The surface this binder covers is largely nonpolar. It runs along a long helix near the target's C-terminus, crosses a neighbouring helix and reaches a loop near the N-terminus. The target is a type I restriction modification DNA specificity domain-containing protein from Gammaproteobacteria, and the binder is a 74-residue helical minibinder.

Target sequence: MPPISDEEKPFEIPANWEWVRFGTITTSRLGKMLDKAKNKGTPKKYIRNVNVQWDNISIDDVNEMKFEDNELSEFILRNGDLLICEGGEPGRCAIWNKPGEFYFQKALHRVRTFCNIPERILAIHLKNDSLNGRLANLFTGVTIKHLPGDKLQQYVIPLMPLNEQTNIIEKLNFLLDICDSLSKEIKSSQQTQLHLADALTDAAIN

Starting binder: MARPLTASQQERLEKIVASLRSAIFFIDWPDFKKALKKLLKGYKSATSDAEIDRFLDSLEDLFAEFARPPPPRR

In silico complex, binder last:
Amino acid sequence: MPPISDEEKPFEIPANWEWVRFGTITTSRLGKMLDKAKNKGTPKKYIRNVNVQWDNISIDDVNEMKFEDNELSEFILRNGDLLICEGGEPGRCAIWNKPGEFYFQKALHRVRTFCNIPERILAIHLKNDSLNGRLANLFTGVTIKHLPGDKLQQYVIPLMPLNEQTNIIEKLNFLLDICDSLSKEIKSSQQTQLHLADALTDAAIN
Amino acid sequence: MARPLTASQQERLEKIVASLRSAIFFIDWPDFKKALKKLLKGYKSATSDAEIDRFLDSLEDLFAEFARPPPPRR
Repeated sequence: MPPISDEEKPFEIPANWEWVRFGTITTSRLGKMLDKAKNKGTPKKYIRNVNVQWDNISIDDVNEMKFEDNELSEFILRNGDLLICEGGEPGRCAIWNKPGEFYFQKALHRVRTFCNIPERILAIHLKNDSLNGRLANLFTGVTIKHLPGDKLQQYVIPLMPLNEQTNIIEKLNFLLDICDSLSKEIKSSQQTQLHLADALTDAAIN
Repeated sequence: MARPLTASQQERLEKIVASLRSAIFFIDWPDFKKALKKLLKGYKSATSDAEIDRFLDSLEDLFAEFARPPPPRR
């Protein structure tokens, strides 16, 4: 992959951070192509774009397609896998954490990191760059936008030390919990009171 | 307990949170948490759309204060 140019670095970062290409810290692949005429093997559940929302995966409506036995290890989803939409809303992503045996369709990238980097850090960067418009620079296509694997590999992100990564994840979880509590009608006082009480307690103590 | 948000208020909240999420790497977290505590106490008793809208106004201002972008490259 080419060296990262100064034009690819949109802001200053602390000296102990590093600009990296996504492909240098990850492995990724697309899922299996659905082809009812050509697919062989045993029907298996698979995840597609509509199942993957920002920071959430729904398995309420999953489809099946045939997988041969020698394909199963290639396409299996494992706890912690980052799933990134290749089409539809390219870059939309979430972490896989559902129980059971699931596979994934060609419309999704499955991404795993090296060296203890939490996949969640990558998901944070993808969401941020979707919101600020920088992610769109990687898309291809005129009418229907795609995020191809080679563009994903070239995606430039700032990477902080591991302890700072953990702190950022905790801060984001706190914000998302507050947002979730504020936006939903409270049906179960136990769960909702715990989240809101935690937010008020954190504010009072720290 | 505060009222559930309307669809319009929920969309507004999501946009406010999104603005802070983009700056999550650079927030002065201790000062942010102190200011947020004050706002959450006020929301706890909000019962009308007007009270919720004023809370969202204040939340938007708070998040905008802390969501400053990182300095541009020189």

Every structure and outcome here is a model's prediction, and none has been checked by experiment. Each mutant is built on the best design so far, initially the starting binder, and compared with it.

## Mutant 1: R21G+W29Y

The binder's R21, in its first helix, forms a salt bridge with target D55, lies against K127 and L172, and makes a backbone hydrogen bond to N128. Binder W29, in the second helix, covers target K171, F174 and L175.

The mutant's predicted grip on the target is far looser than before, and it is dropped. The model cannot place it reliably, so there are no new contacts to read. Glycine removes a long side chain and tends to destabilise helices, while tyrosine offers a smaller ring than tryptophan. Either could be responsible.

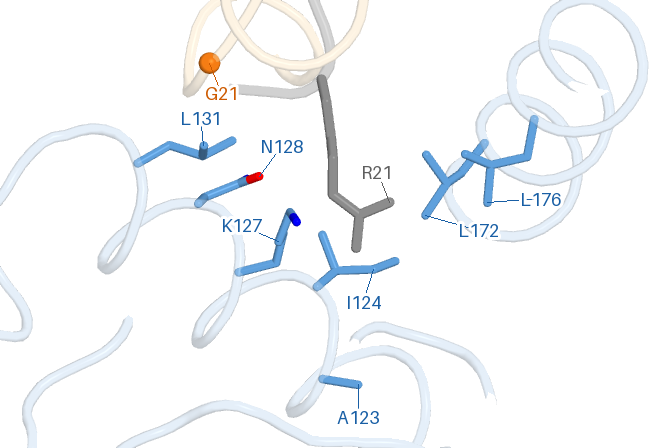
R21G laid onto the earlier design's pose near target K127, N128 and L172, with the old side chain gray, the new one orange and target residues blue. Each close-up shows one of several predicted models, with close polar atoms joined by dashes; the description keeps to bonds found in a majority of the models.

## Mutant 2: L13I+Y43W+R73H

Binder L13, in the first helix, touches target C179 and L182, and the loop residue Y43 also meets L182. In the binder's tail, R73 makes a salt bridge with target D6, hydrogen bonds to the backbone of K9 and rests along K9, F11 and E12.

For binding to the target, this trio is predicted to be detrimental, and it is not kept. No dependable pose emerges. Two substitutions reshape side chains beside target L182 and the third shortens a charged one, but this mutant cannot tell those effects apart.

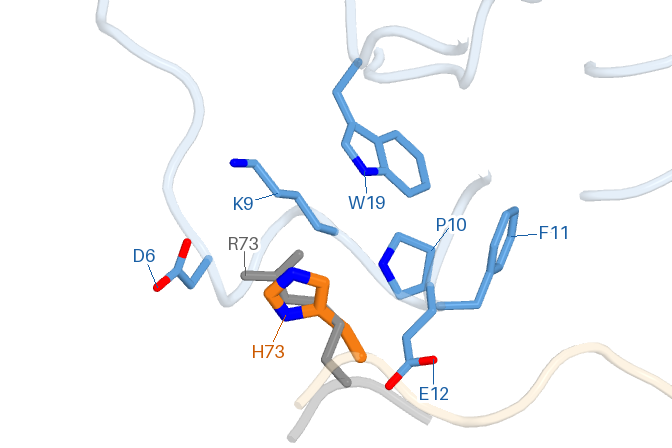
R73H beside target D6, K9, F11 and E12.

## Mutant 3: P4A+K33R

P4, in the binder's opening loop, sits against target E185. K33, in its second helix, has no lasting contact with the target.

Computed binding is on par with that of the best design so far, which stays in place. A4 now touches target I186, and R33 finds no regular partner. Trading one small contact for another, and one positive charge for another, seems to cost little.

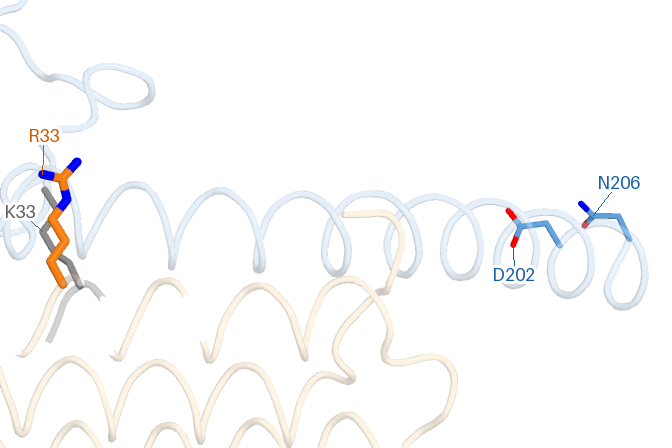
K33R with target D202 and N206.

## Mutant 4: L20Q+W29Y

Binder L20, in the first helix, rests on target L175. Binder W29 shares that leucine and also covers K171 and F174.

Following these substitutions, the target is expected to be bound far worse, with no trustworthy pose, and both are discarded. Glutamine would bring a polar amide to a greasy patch. W29Y has also now appeared in two large losses, which makes it a suspect, though it has not been isolated.

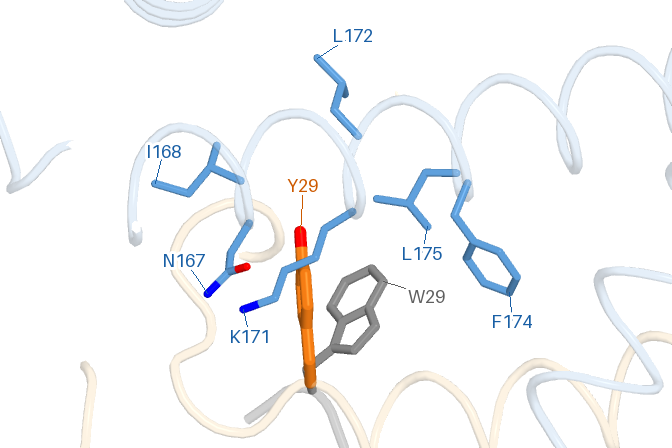
W29Y laid onto the earlier design's pose near target K171, F174 and L175.

## Mutant 5: K37V+P71M

K37, in the binder's second helix, makes no consistent target contact. P71, in its tail, only grazes target F11 and E12.

This mutant may well bind as tightly as the best design so far, according to the model, and does not replace it. V37 brushes target L200, and M71 forms a backbone-to-backbone hydrogen bond with target E12. Unlike proline, methionine has a backbone NH to donate, but a bond on an exposed tail competes with water and may be worth little.

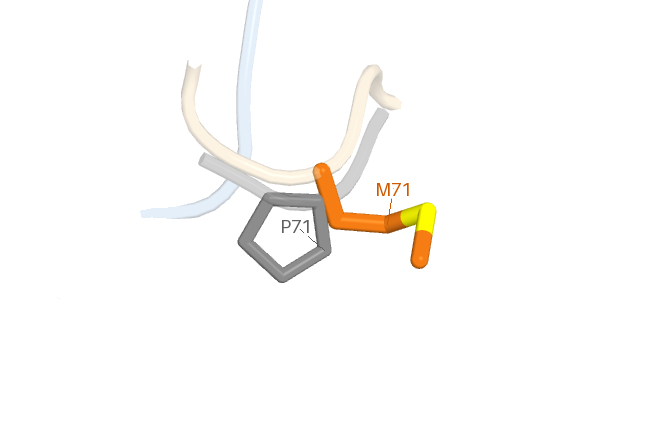
P71M, with no target residue close enough to be drawn.

## Mutant 6: A18V+K37R

The binder's A18, in the first helix, touches target L131, while its K37 has no settled partner.

With both substitutions, the modelled complex is less stable, so neither is kept. V18 still meets L131, R37 skims target I205, and the salt bridge from binder R73 to target D6 disappears. Valine's branched side chain suits a helix less well than alanine's, but the contacts give no clear explanation.

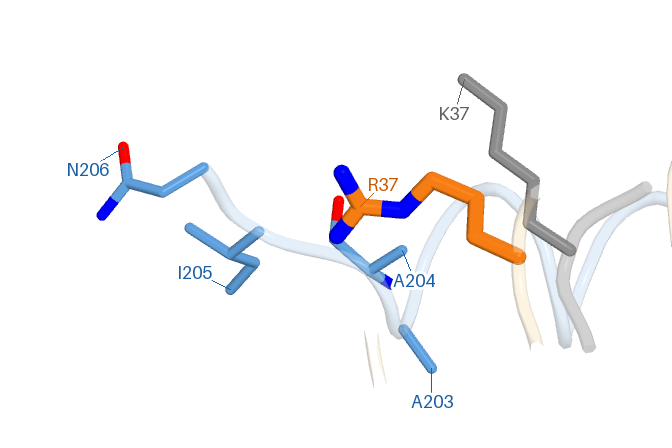
K37R near target A204, I205 and N206.

## Mutant 7: F26M+K33R

F26, in the loop after the binder's first helix, nestles against target F11 and W17. Binder K33 stays clear of the target.

The predicted grip is far looser, the model finds no convincing placement, and the mutant is rejected. Since K33R was tolerated in mutant 3, F26M is the likelier cause. A flexible methionine probably cannot replace a flat ring against those aromatic neighbours.

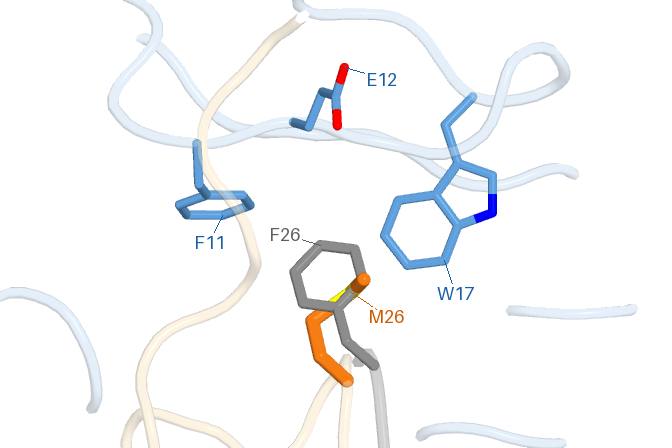
F26M beside target F11, E12 and W17.

## Mutant 8: L40F+R73M

Binder L40, in the second helix, just reaches target I178. Binder R73 holds its salt bridge to target D6 and lies along K9, F11 and E12.

For predicted binding, the pair is neutral and is not carried forward. F40 reaches target L182, L196 and L200, and binder L36 picks up target F174. M73 keeps the contacts with K9, F11 and E12 but loses the salt bridge and hydrogen bond. Gains and losses may cancel, or neither may matter much.

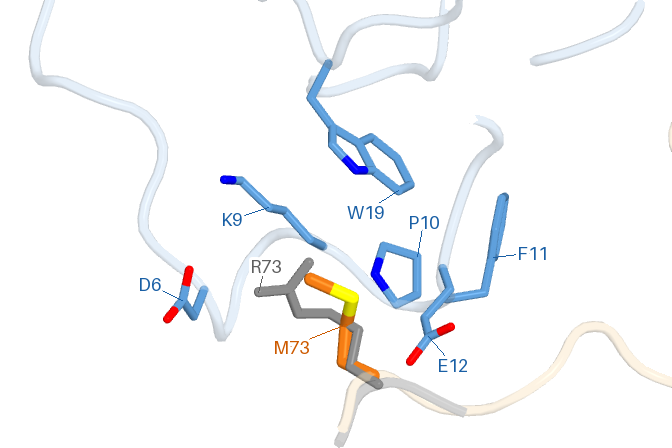
R73M beside target D6, K9, F11 and E12.

## Mutant 9: L5M+Q10H+R73H

L5, in the binder's opening loop, lightly touches target L182 and S183, and binder Q10, in the first helix, also grazes S183. Binder R73 is again paired with target D6.

Here the computed binding matches that of the best design so far, which stands. Binder M5 and P4 meet target I186, and H10 hydrogen bonds to S183. H73 rests on target D6, K9 and F11 without a salt bridge. That bridge now looks dispensable, which shifts suspicion in mutant 2 toward L13I or Y43W.

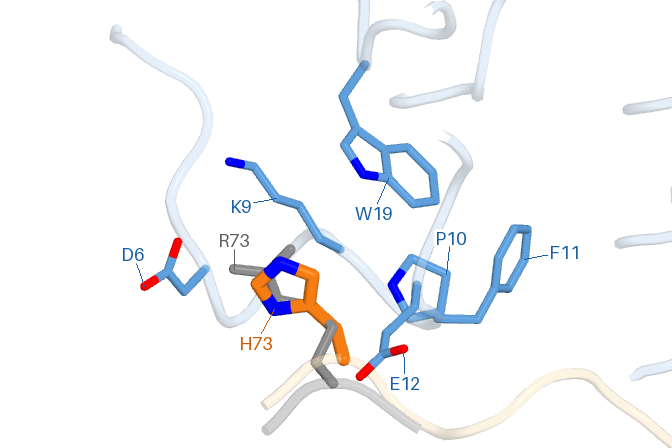
R73H with target D6, K9, P10 and F11.

## Mutant 10: P4N+F32V

Binder P4 touches target E185. F32, in the binder's second helix, presses against target L175.

Following these changes, the target is predicted to be bound worse, and they are set aside. N4 skims target S188 and S189, while V32 loses regular contact. Binder Q10 gains target I186, but binder F25 loses W17 and R73 loses its bridge to D6. Position 4 accepted alanine earlier, so the likelier problem is a valine too short to reach L175, though asparagine may contribute.

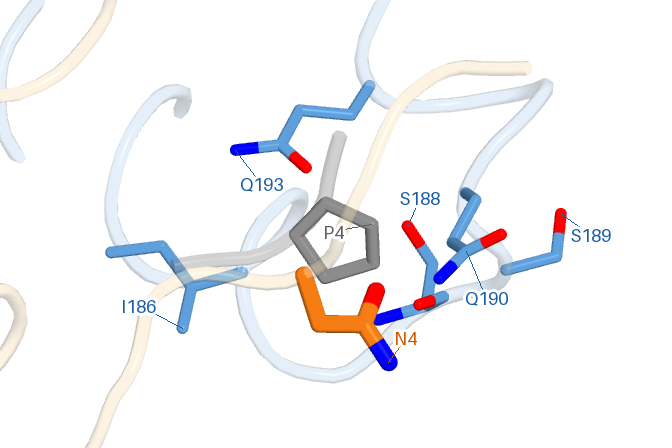
P4N near target I186, S188 and S189, with the old binder laid onto the new pose.

## Mutant 11: R21F+L59F

Binder R21 bridges to target D55 and contacts K127, N128 and L172. L59, in the binder's third helix, has no persistent target contact.

This mutant is expected to bind far more tightly and becomes the best design so far. F21 gives up the salt bridge and settles among target I124, K127, N128, L131, L172 and L176. F59 reaches target C179, and binder L20 adds contacts with L172 and L176.

The site around position 21 is mostly hydrocarbon, so a ring plausibly suits it better than arginine, while glycine would leave it empty. Both phenylalanines add contacts, however, and the credit cannot be divided.

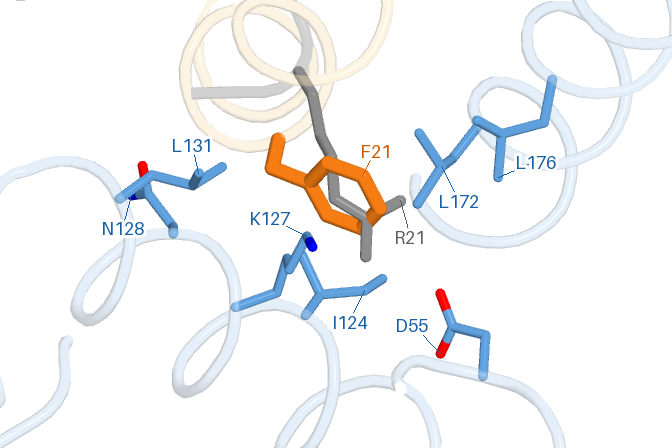
R21F among target D55, I124, K127, N128, L131, L172 and L176.

## Mutant 12: M1S+S22G+F66Y

Binder S22, in the first helix, brushes target N128. Neither M1 at the binder's N-terminus nor F66 in its third helix holds a contact with the target.

With these three substitutions, the complex is predicted to be more stable, and all are carried forward. G22 makes a backbone hydrogen bond to N128, S1 and Y66 stay off the target, and binder K37 loses a contact with target A204. Glycine may let the backbone approach more closely, although the other two changes could act indirectly.

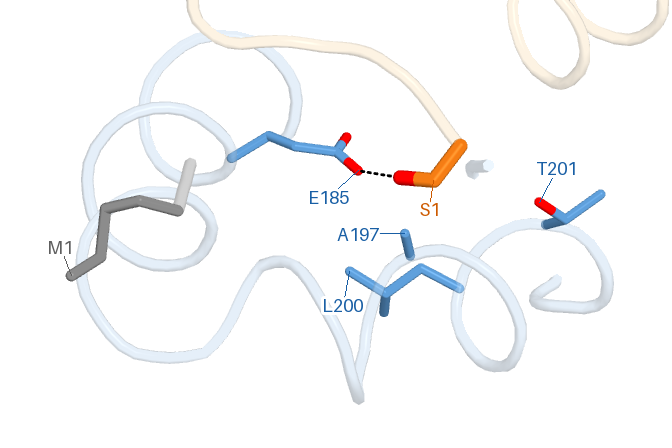
M1S near target E185, A197, L200 and T201, with the old binder laid onto the new pose.

## Mutant 13: L20A+D57A

Binder L20 now touches target L172, L175 and L176. D57, in the binder's third helix, makes no lasting contact.

The modelled grip is tighter than before, making this the best design so far. A20 keeps only L175, A57 stays off the target, and the binder shifts. Its R3 gains a backbone-to-backbone hydrogen bond with target K187, its L5 also meets K187, and its V17 reaches L176. Binder L13 and F59 both lose target C179, and the bond from G22 to N128 goes.

A small nonpolar residue at position 20 may let the helix settle differently, without the polarity of the earlier glutamine. Alanine also favors a helix more than aspartate does, so D57A could help too.

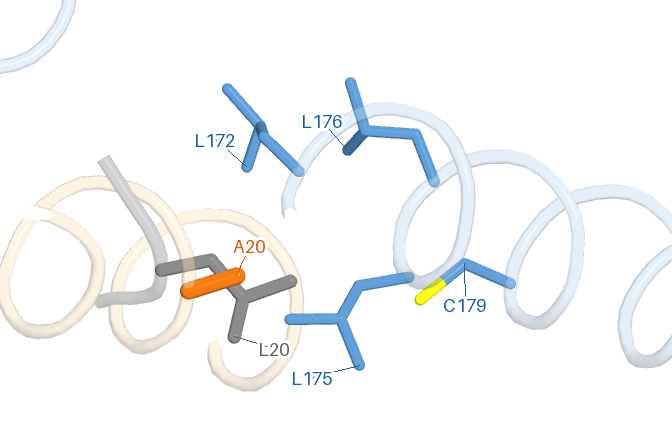
L20A beside target L172, L175, L176 and C179.

## Mutant 14: A2S+I27Y

A2, in the binder's opening loop, grazes target K187. Binder I27, in the loop beside F26, has no regular target partner.

For predicted binding, this pair is strongly detrimental and is dropped. S2 rests against K187, and Y27 still makes no steady contact. Binder K37 gains target I205 and binder K44 forms a salt bridge with D198, while binder F26 loses target P14 and P70 loses E12. Tyrosine might disturb the loop that presents F26, but these modest changes do not account for so large a loss.

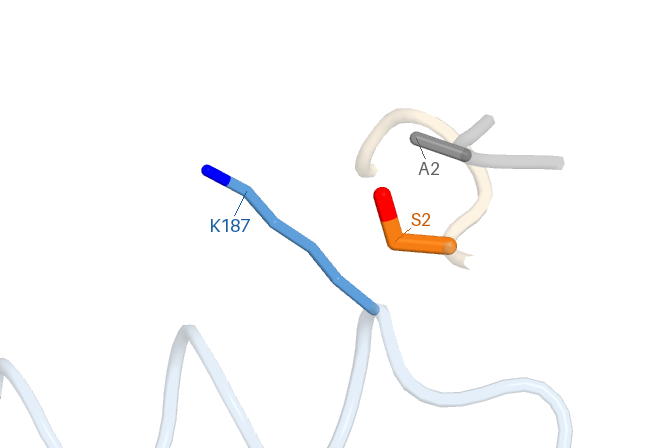
A2S next to target K187.

## Mutant 15: S58D+R74K

Neither S58, in the binder's third helix, nor R74, at its C-terminus, engages the target consistently.

Predicted binding is level with that of the best design so far, which is retained. Both new side chains remain off the target, which probably explains the tolerance. Binder K33 gains a hydrogen bond to the backbone of target A204 and binder K37 meets I205, with no evident benefit.

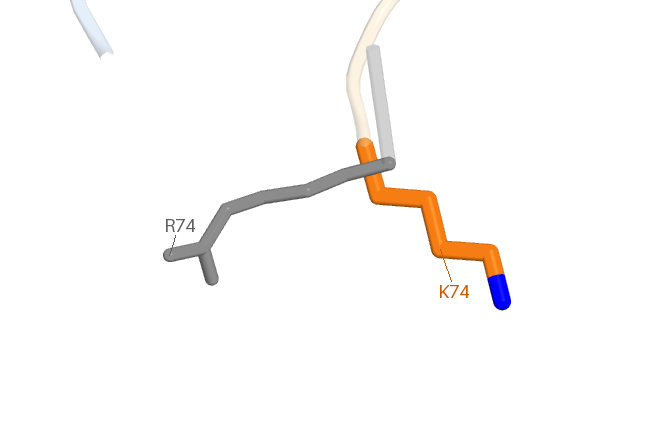
R74K, with no target residue near enough to be shown.

## Mutant 16: T47L+L62V

T47, in the loop before the binder's third helix, lightly touches target Q190 and Q191. L62, within that helix, has no sustained target contact.

Following these substitutions, the target is expected to be bound far worse, and they are discarded. The model gives no reliable pose, and the old contacts offer little explanation. Leucine may fit poorly in a polar loop, or valine may weaken the binder's own fold.

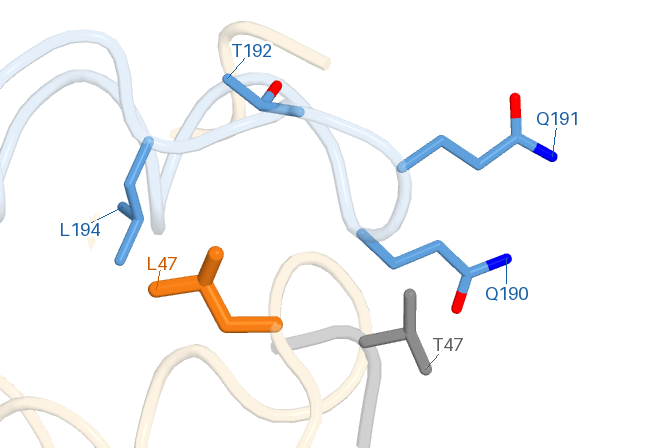
T47L laid onto the earlier design's pose near target Q190, Q191 and L194.

## What the target wants

The best design overall is mutant 13, which carries M1S+L20A+R21F+S22G+D57A+L59F+F66Y. Its interface is modelled with confidence, and its predicted binding is far better than the starting binder's.

Final binder: SARPLTASQQERLEKIVASAFGAIFFIDWPDFKKALKKLLKGYKSATSDAEIDRFLASFEDLFAEYARPPPPRR

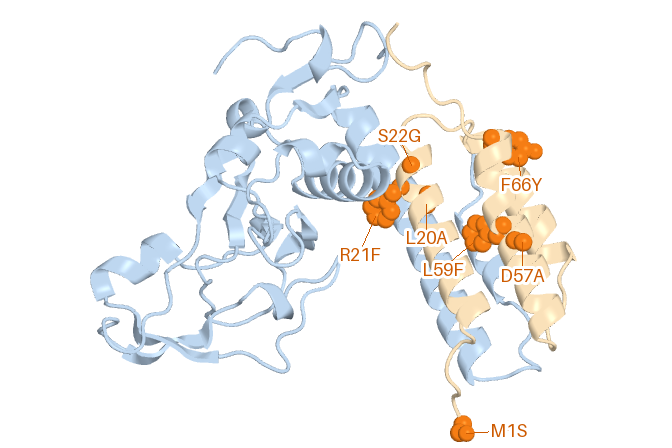
The final complex, with the target pale blue, the binder pale orange and side chains that differ from the start as orange spheres.

The predictions favor a broad nonpolar face rich in aromatic rings. Binder F21 sits among target I124, K127, L172 and L176, while binder I24 and F25 cover target I168 and its neighbours. Binder F26 meets target F11, P14 and W17. Binder W29, F32 and F63 gather around target L175, and binder F55 and F59 cover target L182.

Small residues are favored between these large ones, with alanine at binder positions 18 and 20 and glycine at 22, though none was tested singly. The tail is more forgiving, and the best design manages without the original salt bridge to target D55.

The predictions argue against shrinking the rings at binder positions 26, 29 and 32, emptying position 21 or making position 20 polar, although each warning comes from combined substitutions. They also call for care at positions such as 27, 47 and 62, which have little target contact yet were changed in mutants with large predicted losses.